Mutating an antibody Fv against PqqD

The target was coenzyme PQQ synthesis protein D (PqqD) from Acidaminococcus: MKKEKENYLDRIPCHTSGYRWTRDEGGLVTIHVVHRGFFARLAQDFFNRPSVSHIDLDAFGSALWLSMDGKKNVGDLAQMMESRFGKQVYPLYERLIVFLQMLVQQQFITWKKI

The starting Fv, numbered sequentially along its heavy (H:) and light (L:) chains, was: VH: DVQLQESGPGLVKPSQSLSLTCSVTGYSNSPVVKYNWIRQFPGNKLEWMGYIFYYGSTRYNPSLKNRVSITRDTSKNQFFLKLNSVTAEDTARYYCTRKYQGLTYWGQGTLVTVSA VL: DIVMTQSQKFMSTSVGDRVSITCKASQNVDDFLAWYQQKPGQSPKLLIYSASSRFTGVPDRFTGSGSGTDFTLTINNMKSEDLADYFCQQLFSTPYTFGAGTKLELK

Backbone model:
Amino acid sequence: MKKEKENYLDRIPCHTSGYRWTRDEGGLVTIHVVHRGFFARLAQDFFNRPSVSHIDLDAFGSALWLSMDGKKNVGDLAQMMESRFGKQVYPLYERLIVFLQMLVQQQFITWKKI
Amino acid sequence: DVQLQESGPGLVKPSQSLSLTCSVTGYSNSPVVKYNWIRQFPGNKLEWMGYIFYYGSTRYNPSLKNRVSITRDTSKNQFFLKLNSVTAEDTARYYCTRKYQGLTYWGQGTLVTVSA
Amino acid sequence: DIVMTQSQKFMSTSVGDRVSITCKASQNVDDFLAWYQQKPGQSPKLLIYSASSRFTGVPDRFTGSGSGTDFTLTINNMKSEDLADYFCQQLFSTPYTFGAGTKLELK
């Protein structure tokens, strides 16, 4: 399976369940991350509250995030991004891949199983 | 740790442009990092001037009436402020900040005086 | 623009006191609120982000609370090194406006 040819453009990104996110007035997305440590689960509940991080996406990242419906593959998303932002978004695929890799590394998205 | 250092001329003549550089060390870049310029006037009032995302998307304070531009050179980890048509009212200490996940790191600030 | 109001410009306090500094937003900013400490001759330093999350290395005597429009920074067991200016900033909507600041002074 891992040695089979896998086209990155055919992969389908999905939002990881459990991350809240919001939009501002300009349509920019913020992902809300509540940090719960392993030791907080083992320790007594005298630790008051977990910290919350805000991950702010730019216009490109926000549009990408909002377009992920669990059905569109990376190729579909790239086509939508080019249509929405025009050719001024160069280099489109490099930006798209960097953004997707960051989202995967932070566990904000997963890949749909094939 | 993140280190930010502002640099540029400390004295600028009225009607000219103010140009500052922010040099950043100690962190990896990310597409979700924002770099801000903030100034502090005599009397301690703080004003957010604008930000730039790593990939170059910007927003500016409308109060600056399009006098401001923020640019970057990601290969050098540097961010630039340009403020046009300055007056004595632009005399302030100018800070750059790095914001990621709500965490904000401030530079030391640089004093810019606008005087004839 | 969202106006951030810190109603007390100065507060007199003593070592060991509990001090509460307030910040009110002119409209909802959810939890997009930061608190900064600034000592004379220094840059501002982050204390609290996301309304209530302490930044790394900030003592636990500093607590942030509130959401929406009404926010409070509380210093329990005030120490002489806590004498400074304190600013709030909203990060909900650009322009990201600051409060005018509250200066803590010794009584």
């Amino acid at each position: 399976m891992k040695k089979e040819k896998e086209n990155y453009l055919d992969r389908i990104p999905c939002h990881t369940s459990g991350y809240r996110w919001t939009r501002d007035e300009g349509g920019l997305v913020t992902i809300h991350v509540v940090h719960r440590g392993f030791f907080a689960r083992l320790a007594q509940d005298f630790f008051n509250r977990p910290s919350v991080s805000h991950i702010d996406l730019d216009a490109f990242g926000s549009a990408l995030w909002l377009s992920m419906d669990g059905k569109k593959n990376v190729g579909d998303l790239a086509q939508m991004m080019e249509s929405r932002f025009g050719k001024q978004v160069y280099p489109l695929y490099e930006r798209l891949i960097v953004f997707l890799q960051m989202l995967v590394q932070q566990q904000f998205i997963t890949w749909k199983k094939i | 740790d993140v280190q930010l250092q502002e640099s540029g001329p400390g004295l600028v003549k009225p009607s000219q442009s103010l140009s500052l550089t922010c040099s950043v060390t100690g962190y990896s870049n990310s597409p979700v990092v924002k770099y801000n310029w903030i100034r502090q006037f005599p009397g301690n009032k703080l004003e957010w001037m604008g930000y730039i995302f790593y990939y170059g998307s910007t927003r500016y304070n409308p109060s600056l009436k399009n006098r401001v531009s923020i640019t970057r050179d990601t290969s050098k980890n540097q961010f630039f402020l340009k403020l046009n048509s300055v007056t004595a009212e632009d005399t302030a200490r100018y800070y750059c900040t790095r914001k990621y996940q709500g965490l904000t790191y401030w530079g030391q600030g640089t004093l810019v005086t606008v005087s004839a | 623009d969202i106006v951030m109001t810190q109603s007390q410009k100065f507060m007199s306090t003593s070592v060991g006191d509990r001090v509460s500094i307030t910040c009110k937003a002119s409209q909802n900013v959810d939890d997009f609120l930061a608190w900064y400490q600034q000592k004379p001759g220094q840059s501002p330093k982050l204390l609290i982000y996301s309304a209530s999350s302490r930044f790394t290395g900030v003592p636990d005597r500093f607590t942030g609370s509130g959401s929406g429009t009404d926010f409070t920074l509380t210093i329990n067991n005030m120490k002489s090194e806590d004498l400074a200016d304190y600013f709030c900033q909203q990060l909900f909507s650009t322009p990201y406006t600051f409060g005018a600041g509250t200066k803590l002074e010794l009584k």

All structures here were computed rather than measured, so every effect on binding is a prediction.

The first trial changed H:phenylalanine 53 to tyrosine, and the variant ranked far lower than the starting design. In CDR-H2, the phenylalanine had rested against the target's Asp56, Leu57 and Asp58. With tyrosine, the complex could not be modeled reliably. The site may have no room or partner for the added hydroxyl.

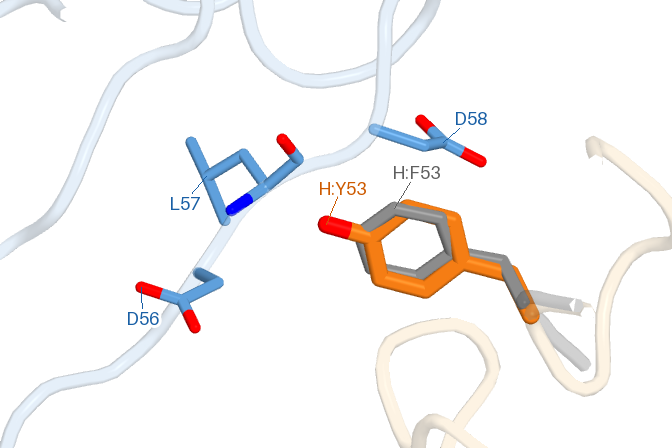
H:phenylalanine 53 to tyrosine, laid onto the earlier pose by Asp56, Leu57 and Asp58, with the old side chain gray, the new one orange and the target blue. Throughout, dashed lines are the polar contacts of just the one model drawn; the discussion ignores those that don't recur across predictions.

Mutating H:serine 57 to aspartate, also in CDR-H2, was expected to enhance affinity greatly. Serine had only grazed the target's Asp58, whereas aspartate lay against it and hydrogen-bonded to the backbone of Ala59, in a target helix. The closer fit may have outweighed the cost of bringing like charges together. This design became the running best.

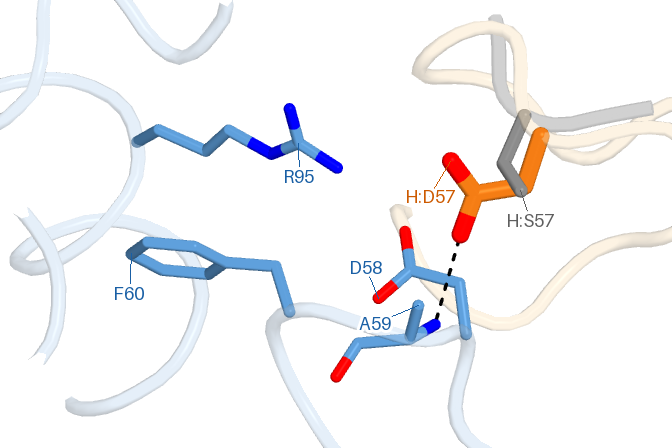
H:serine 57 to aspartate, with the target's Asp58, Ala59, Phe60 and Arg95.

On that background, L:tyrosine 49 to serine left the ranking about level and was not kept. This framework tyrosine had only brushed the target's Ser51 and Val52, and serine was similarly marginal at Pro50 and Val52. Nearby, H:Leu103 reached the target's Pro50, and L:Ser53 traded packing for a hydrogen bond with its Ser51. The ring seemed dispensable.

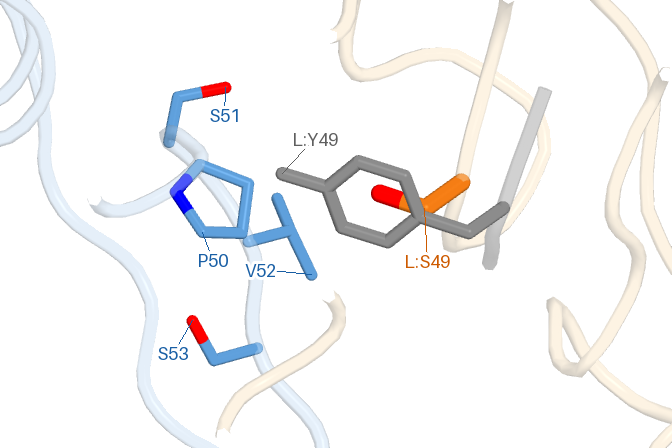
L:tyrosine 49 to serine, beside target residues Pro50 through Ser53.

Changing L:aspartate 31 to asparagine in CDR-L1 made no appreciable difference to predicted affinity. Both side chains hydrogen-bonded to the target's His54, which suggested that this contact did not need a negative charge. The running best kept its aspartate.

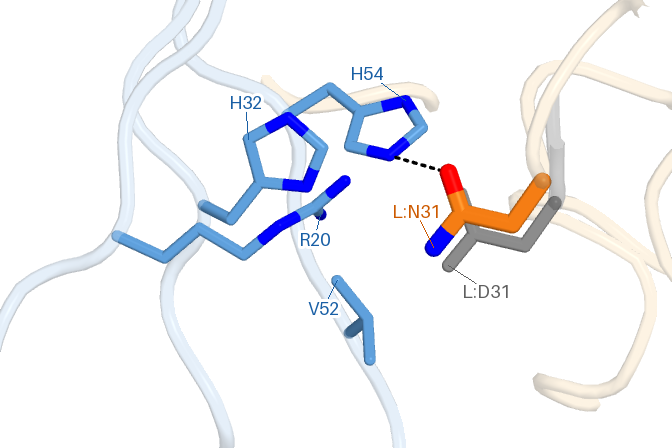
L:aspartate 31 to asparagine, with the target's Arg20, His32, Val52 and His54.

With L:phenylalanine 32 to tyrosine, the design ranked about the same and was set aside. The ring still covered Thr30, His32 and His54 on the target's strands, and tyrosine added hydrogen bonds to Thr22 and His32. H:Gln101 also gained a backbone hydrogen bond with the target's His54. The new bonds may merely have replaced bonds to water.

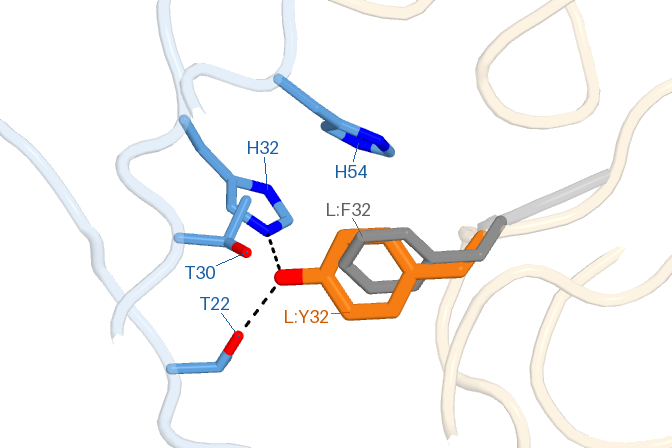
L:phenylalanine 32 to tyrosine, among the target's Thr22, Thr30, His32 and His54.

The mutation of L:aspartate 31 to methionine ranked lower than the running best. Methionine lost the hydrogen bond to the target's His54 and found no lasting contact. The hydrogen bonds from H:Gly102 to His54 and from L:Ser50 to Val52 went too, as did the packing of L:Ser53 against Ser51. Since asparagine had been tolerated, a short polar group here probably helped hold the binder along this target strand.

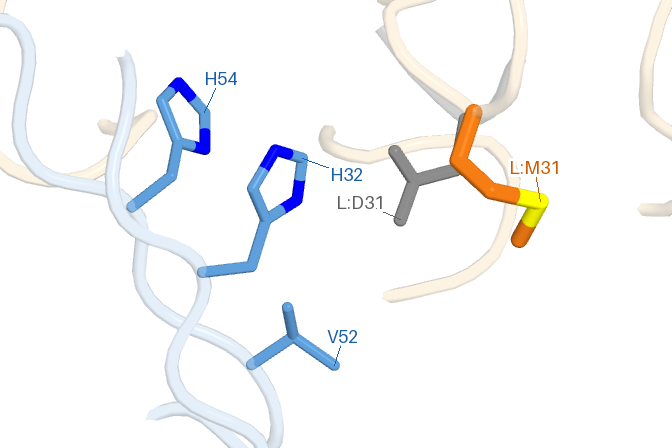
L:aspartate 31 to methionine, near the target's His32, Val52 and His54.

In CDR-H3, H:glycine 102 to isoleucine was expected to reduce affinity sharply. Glycine had made a backbone-to-backbone hydrogen bond with the target's His54, and isoleucine instead leaned on the target's Ser53. L:Ser53 lost its hold on Ser51 and Val52, and H:Val32 came away from Asp56. New hydrogen bonds from H:Tyr100 and H:Gln101 to the target's Gln106 did not compensate. A branched side chain likely hindered the close approach that glycine allowed.

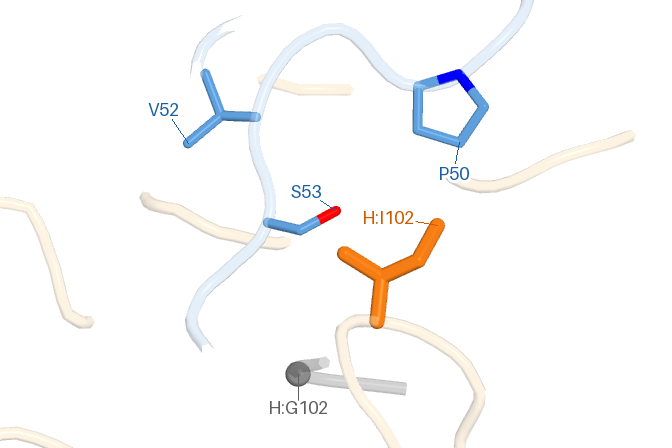
H:glycine 102 to isoleucine, with the target's Pro50, Val52 and Ser53.

Reversing a charge in CDR-H1, H:lysine 34 to aspartate, sent the design far down the ranking. Lysine had lain against the target's Asp56 and formed a salt bridge with it, and the variant gave no dependable binding mode. Replacing that attraction with repulsion was the likely cause.

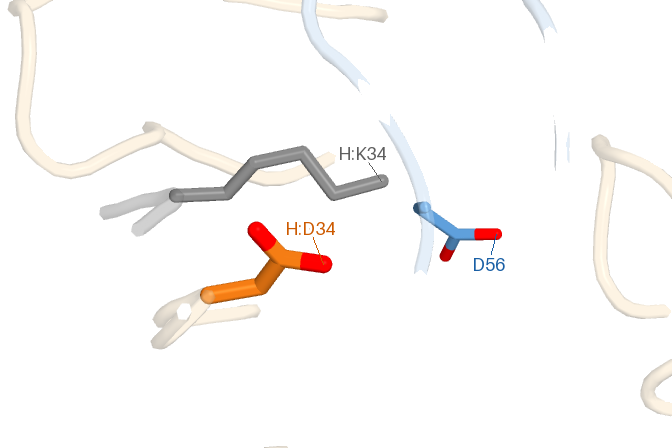
H:lysine 34 to aspartate, opposite the target's Asp56.

The neighboring mutation, H:valine 33 to threonine, also ranked far lower. Valine had no persistent contact with the target, yet with threonine the binder could not be placed with confidence. The contacts did not explain this, though the valine may have supported the shape of CDR-H1 from within.

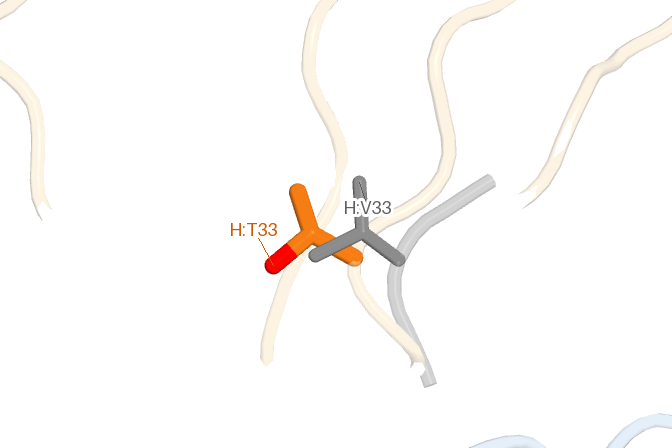
H:valine 33 to threonine, with no target residue close enough to draw.

A large reduction in affinity was predicted for H:phenylalanine 53 to glutamine. Of the ring's contacts with the target's Asp56, Leu57 and Asp58, glutamine retained only the one with Asp58. A flexible polar chain seemed a poor substitute for a broad, nonpolar face.

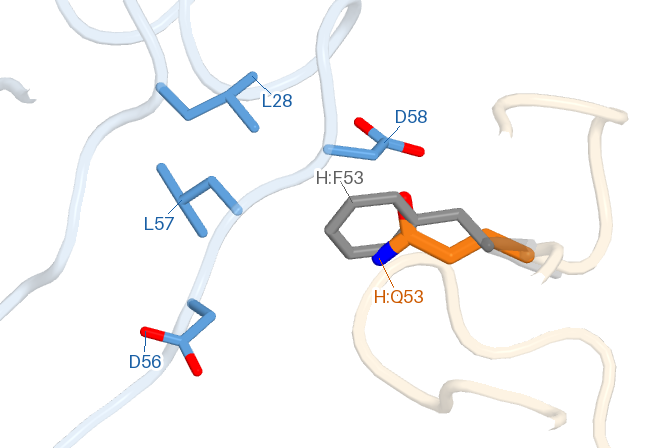
H:phenylalanine 53 to glutamine, with the target's Leu28, Asp56, Leu57 and Asp58.

Replacing L:aspartate 30 with isoleucine in CDR-L1 hardly moved the ranking, and the running best stood. Aspartate had been just within reach of the target's Arg20, and isoleucine only skimmed its Thr22. The position appeared too peripheral for its chemistry to matter much.

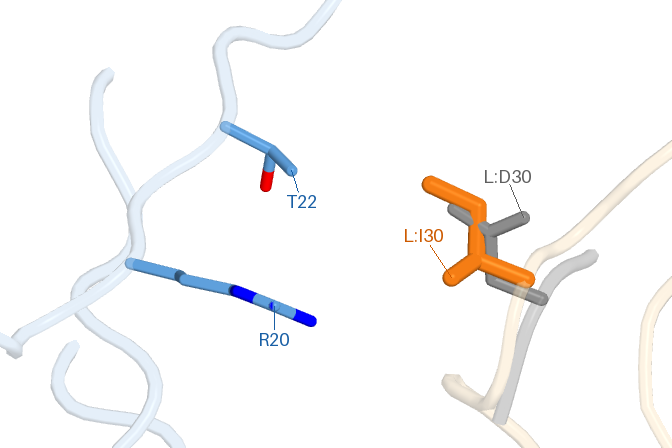
L:aspartate 30 to isoleucine, near the target's Arg20 and Thr22.

Predicted affinity stayed about the same when the next trial changed H:tyrosine 100 to serine in CDR-H3. The tyrosine had made only glancing contact with the target's Gln106, and serine made no stable contact, so there was apparently little to lose. Tyrosine was retained.

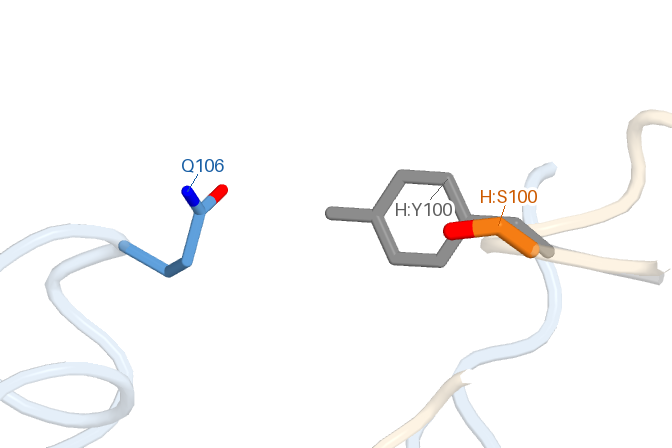
H:tyrosine 100 to serine, beside the target's Gln106.

The variant with L:tyrosine 49 to lysine ranked alongside the running best and did not replace it. Where tyrosine had been marginal, lysine hydrogen-bonded to the target's Ser53 and Val52 backbone, while H:Gln101 gained a bond to Gln106. With tyrosine, serine and lysine all comparable, this position seemed to contribute little.

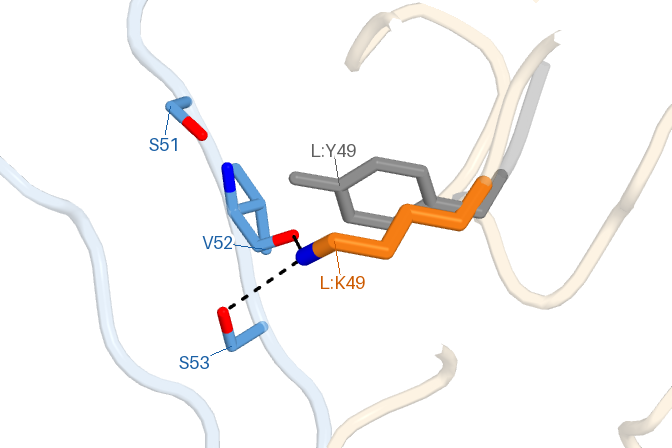
L:tyrosine 49 to lysine, with the target's Ser51, Val52 and Ser53.

Mutating H:phenylalanine 53 to threonine was expected to reduce affinity substantially. The short side chain left the target's Asp56 and Leu57 and scarcely reached Asp58. The light chain's contacts changed too: L:Ser50 switched its hydrogen bond from Val52 to His54, L:Ser53 lost its packing against Ser51, and L:Tyr49 settled against Pro50. Taken with tyrosine and glutamine, this suggested a need for both the size and the nonpolar character of phenylalanine.

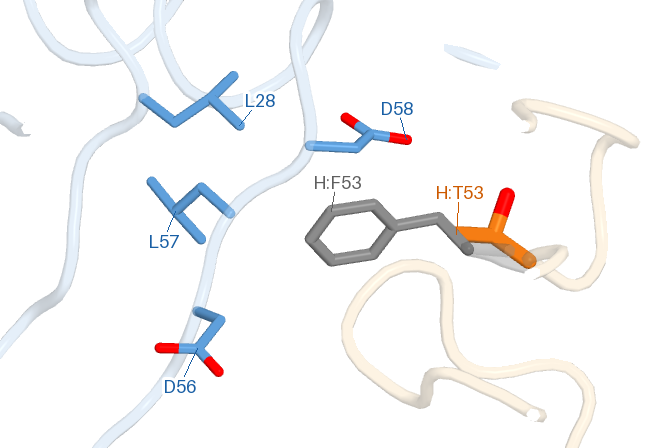
H:phenylalanine 53 to threonine, with the target's Leu28, Asp56, Leu57 and Asp58.

Changing H:aspartate 57 to asparagine produced a design that ranked far lower. Asparagine preserved the contact with the target's Asp58 and the hydrogen bond to the Ala59 backbone, and it removed the clash of like charges, so the contacts did not account for the drop. As serine had also fared much worse than aspartate, the carboxylate itself seemed to matter, perhaps as a stronger hydrogen-bond acceptor.

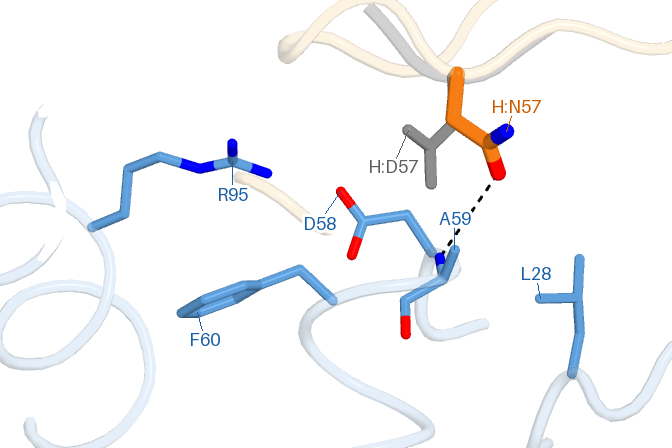
H:aspartate 57 to asparagine, with the target's Leu28, Asp58, Ala59, Phe60 and Arg95.

In CDR-H1, H:valine 32 to threonine ranked higher and became the running best. Threonine kept valine's contacts with the target's Ile55 and Asp56 and also reached Met102, which valine had touched in the starting design. H:Gln101 gained a backbone hydrogen bond to the target's His54, although that bond had appeared earlier without benefit. A similarly shaped but more polar side chain may have suited this border between hydrophobic and acidic residues.

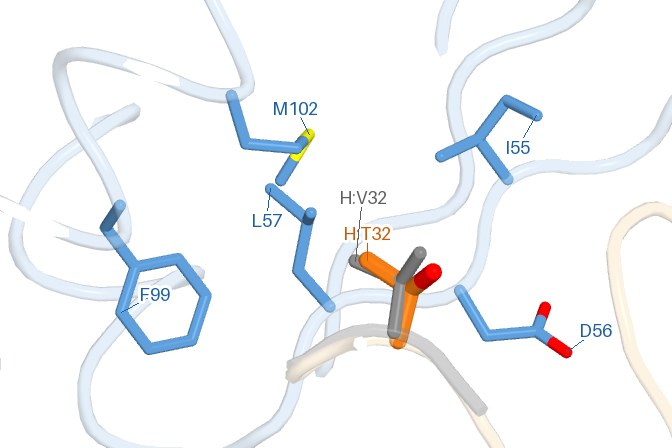
H:valine 32 to threonine, among the target's Ile55, Asp56, Leu57, Phe99 and Met102.

Against that design, H:arginine 59 to tyrosine in CDR-H2 was expected to reduce affinity markedly. Arginine had formed salt bridges with the target's Asp24 and Glu25 and lain against Leu28, whereas tyrosine held no consistent contact. The binder shifted, separating H:Thr32 from Met102 and H:Asp57 from Asp58, and breaking the bond from H:Gln101 to His54. The positive charge had probably anchored this side of the interface.

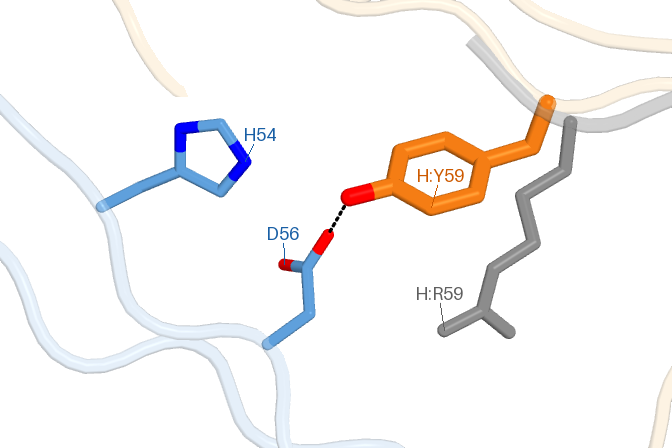
H:arginine 59 to tyrosine, with the old binder laid onto the new pose and the target's His54 and Asp56 drawn.

The best design overall carried H:serine 57 to aspartate and H:valine 32 to threonine. It ranked far higher than the start, and its interface was modeled with confidence.

Its sequence was: VH: DVQLQESGPGLVKPSQSLSLTCSVTGYSNSPTVKYNWIRQFPGNKLEWMGYIFYYGDTRYNPSLKNRVSITRDTSKNQFFLKLNSVTAEDTARYYCTRKYQGLTYWGQGTLVTVSA VL: DIVMTQSQKFMSTSVGDRVSITCKASQNVDDFLAWYQQKPGQSPKLLIYSASSRFTGVPDRFTGSGSGTDFTLTINNMKSEDLADYFCQQLFSTPYTFGAGTKLELK

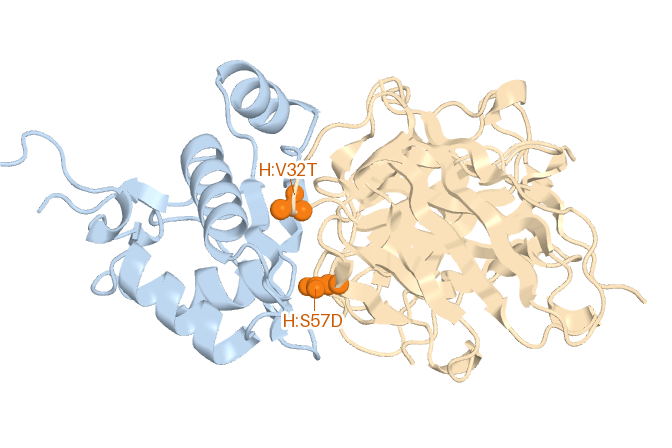
The whole final complex, with the target pale blue, the binder pale orange and the side chains that differ from the start as orange spheres.

For this target, the predictions favored a close fit along its stretch from Val52 to Ala59. That meant phenylalanine at H:53 against Asp56 to Asp58, aspartate at H:57 by the Ala59 backbone, and threonine at H:32 between Ile55, Asp56 and Met102. At the target's His54, they favored glycine at H:102 for backbone pairing, aspartate or asparagine at L:31, and an aromatic ring at L:32. Positive side chains suited the acidic sites, with H:Lys34 at Asp56 and H:Arg59 at Asp24 and Glu25. In the final model H:Lys99 also paired with Asp56, and H:Pro31 and H:Tyr55 covered the target helix around Phe99, but these were never varied.

The changes to avoid, by these predictions, were removing the charge at H:57 or H:59, reversing it at H:34, putting polar groups at H:33 or H:53, adding bulk at H:102 and making L:31 hydrophobic. L:30, L:49 and H:100 tolerated the substitutions tried, and extra hydrogen bonds from L:32 or L:49 brought no clear predicted gain.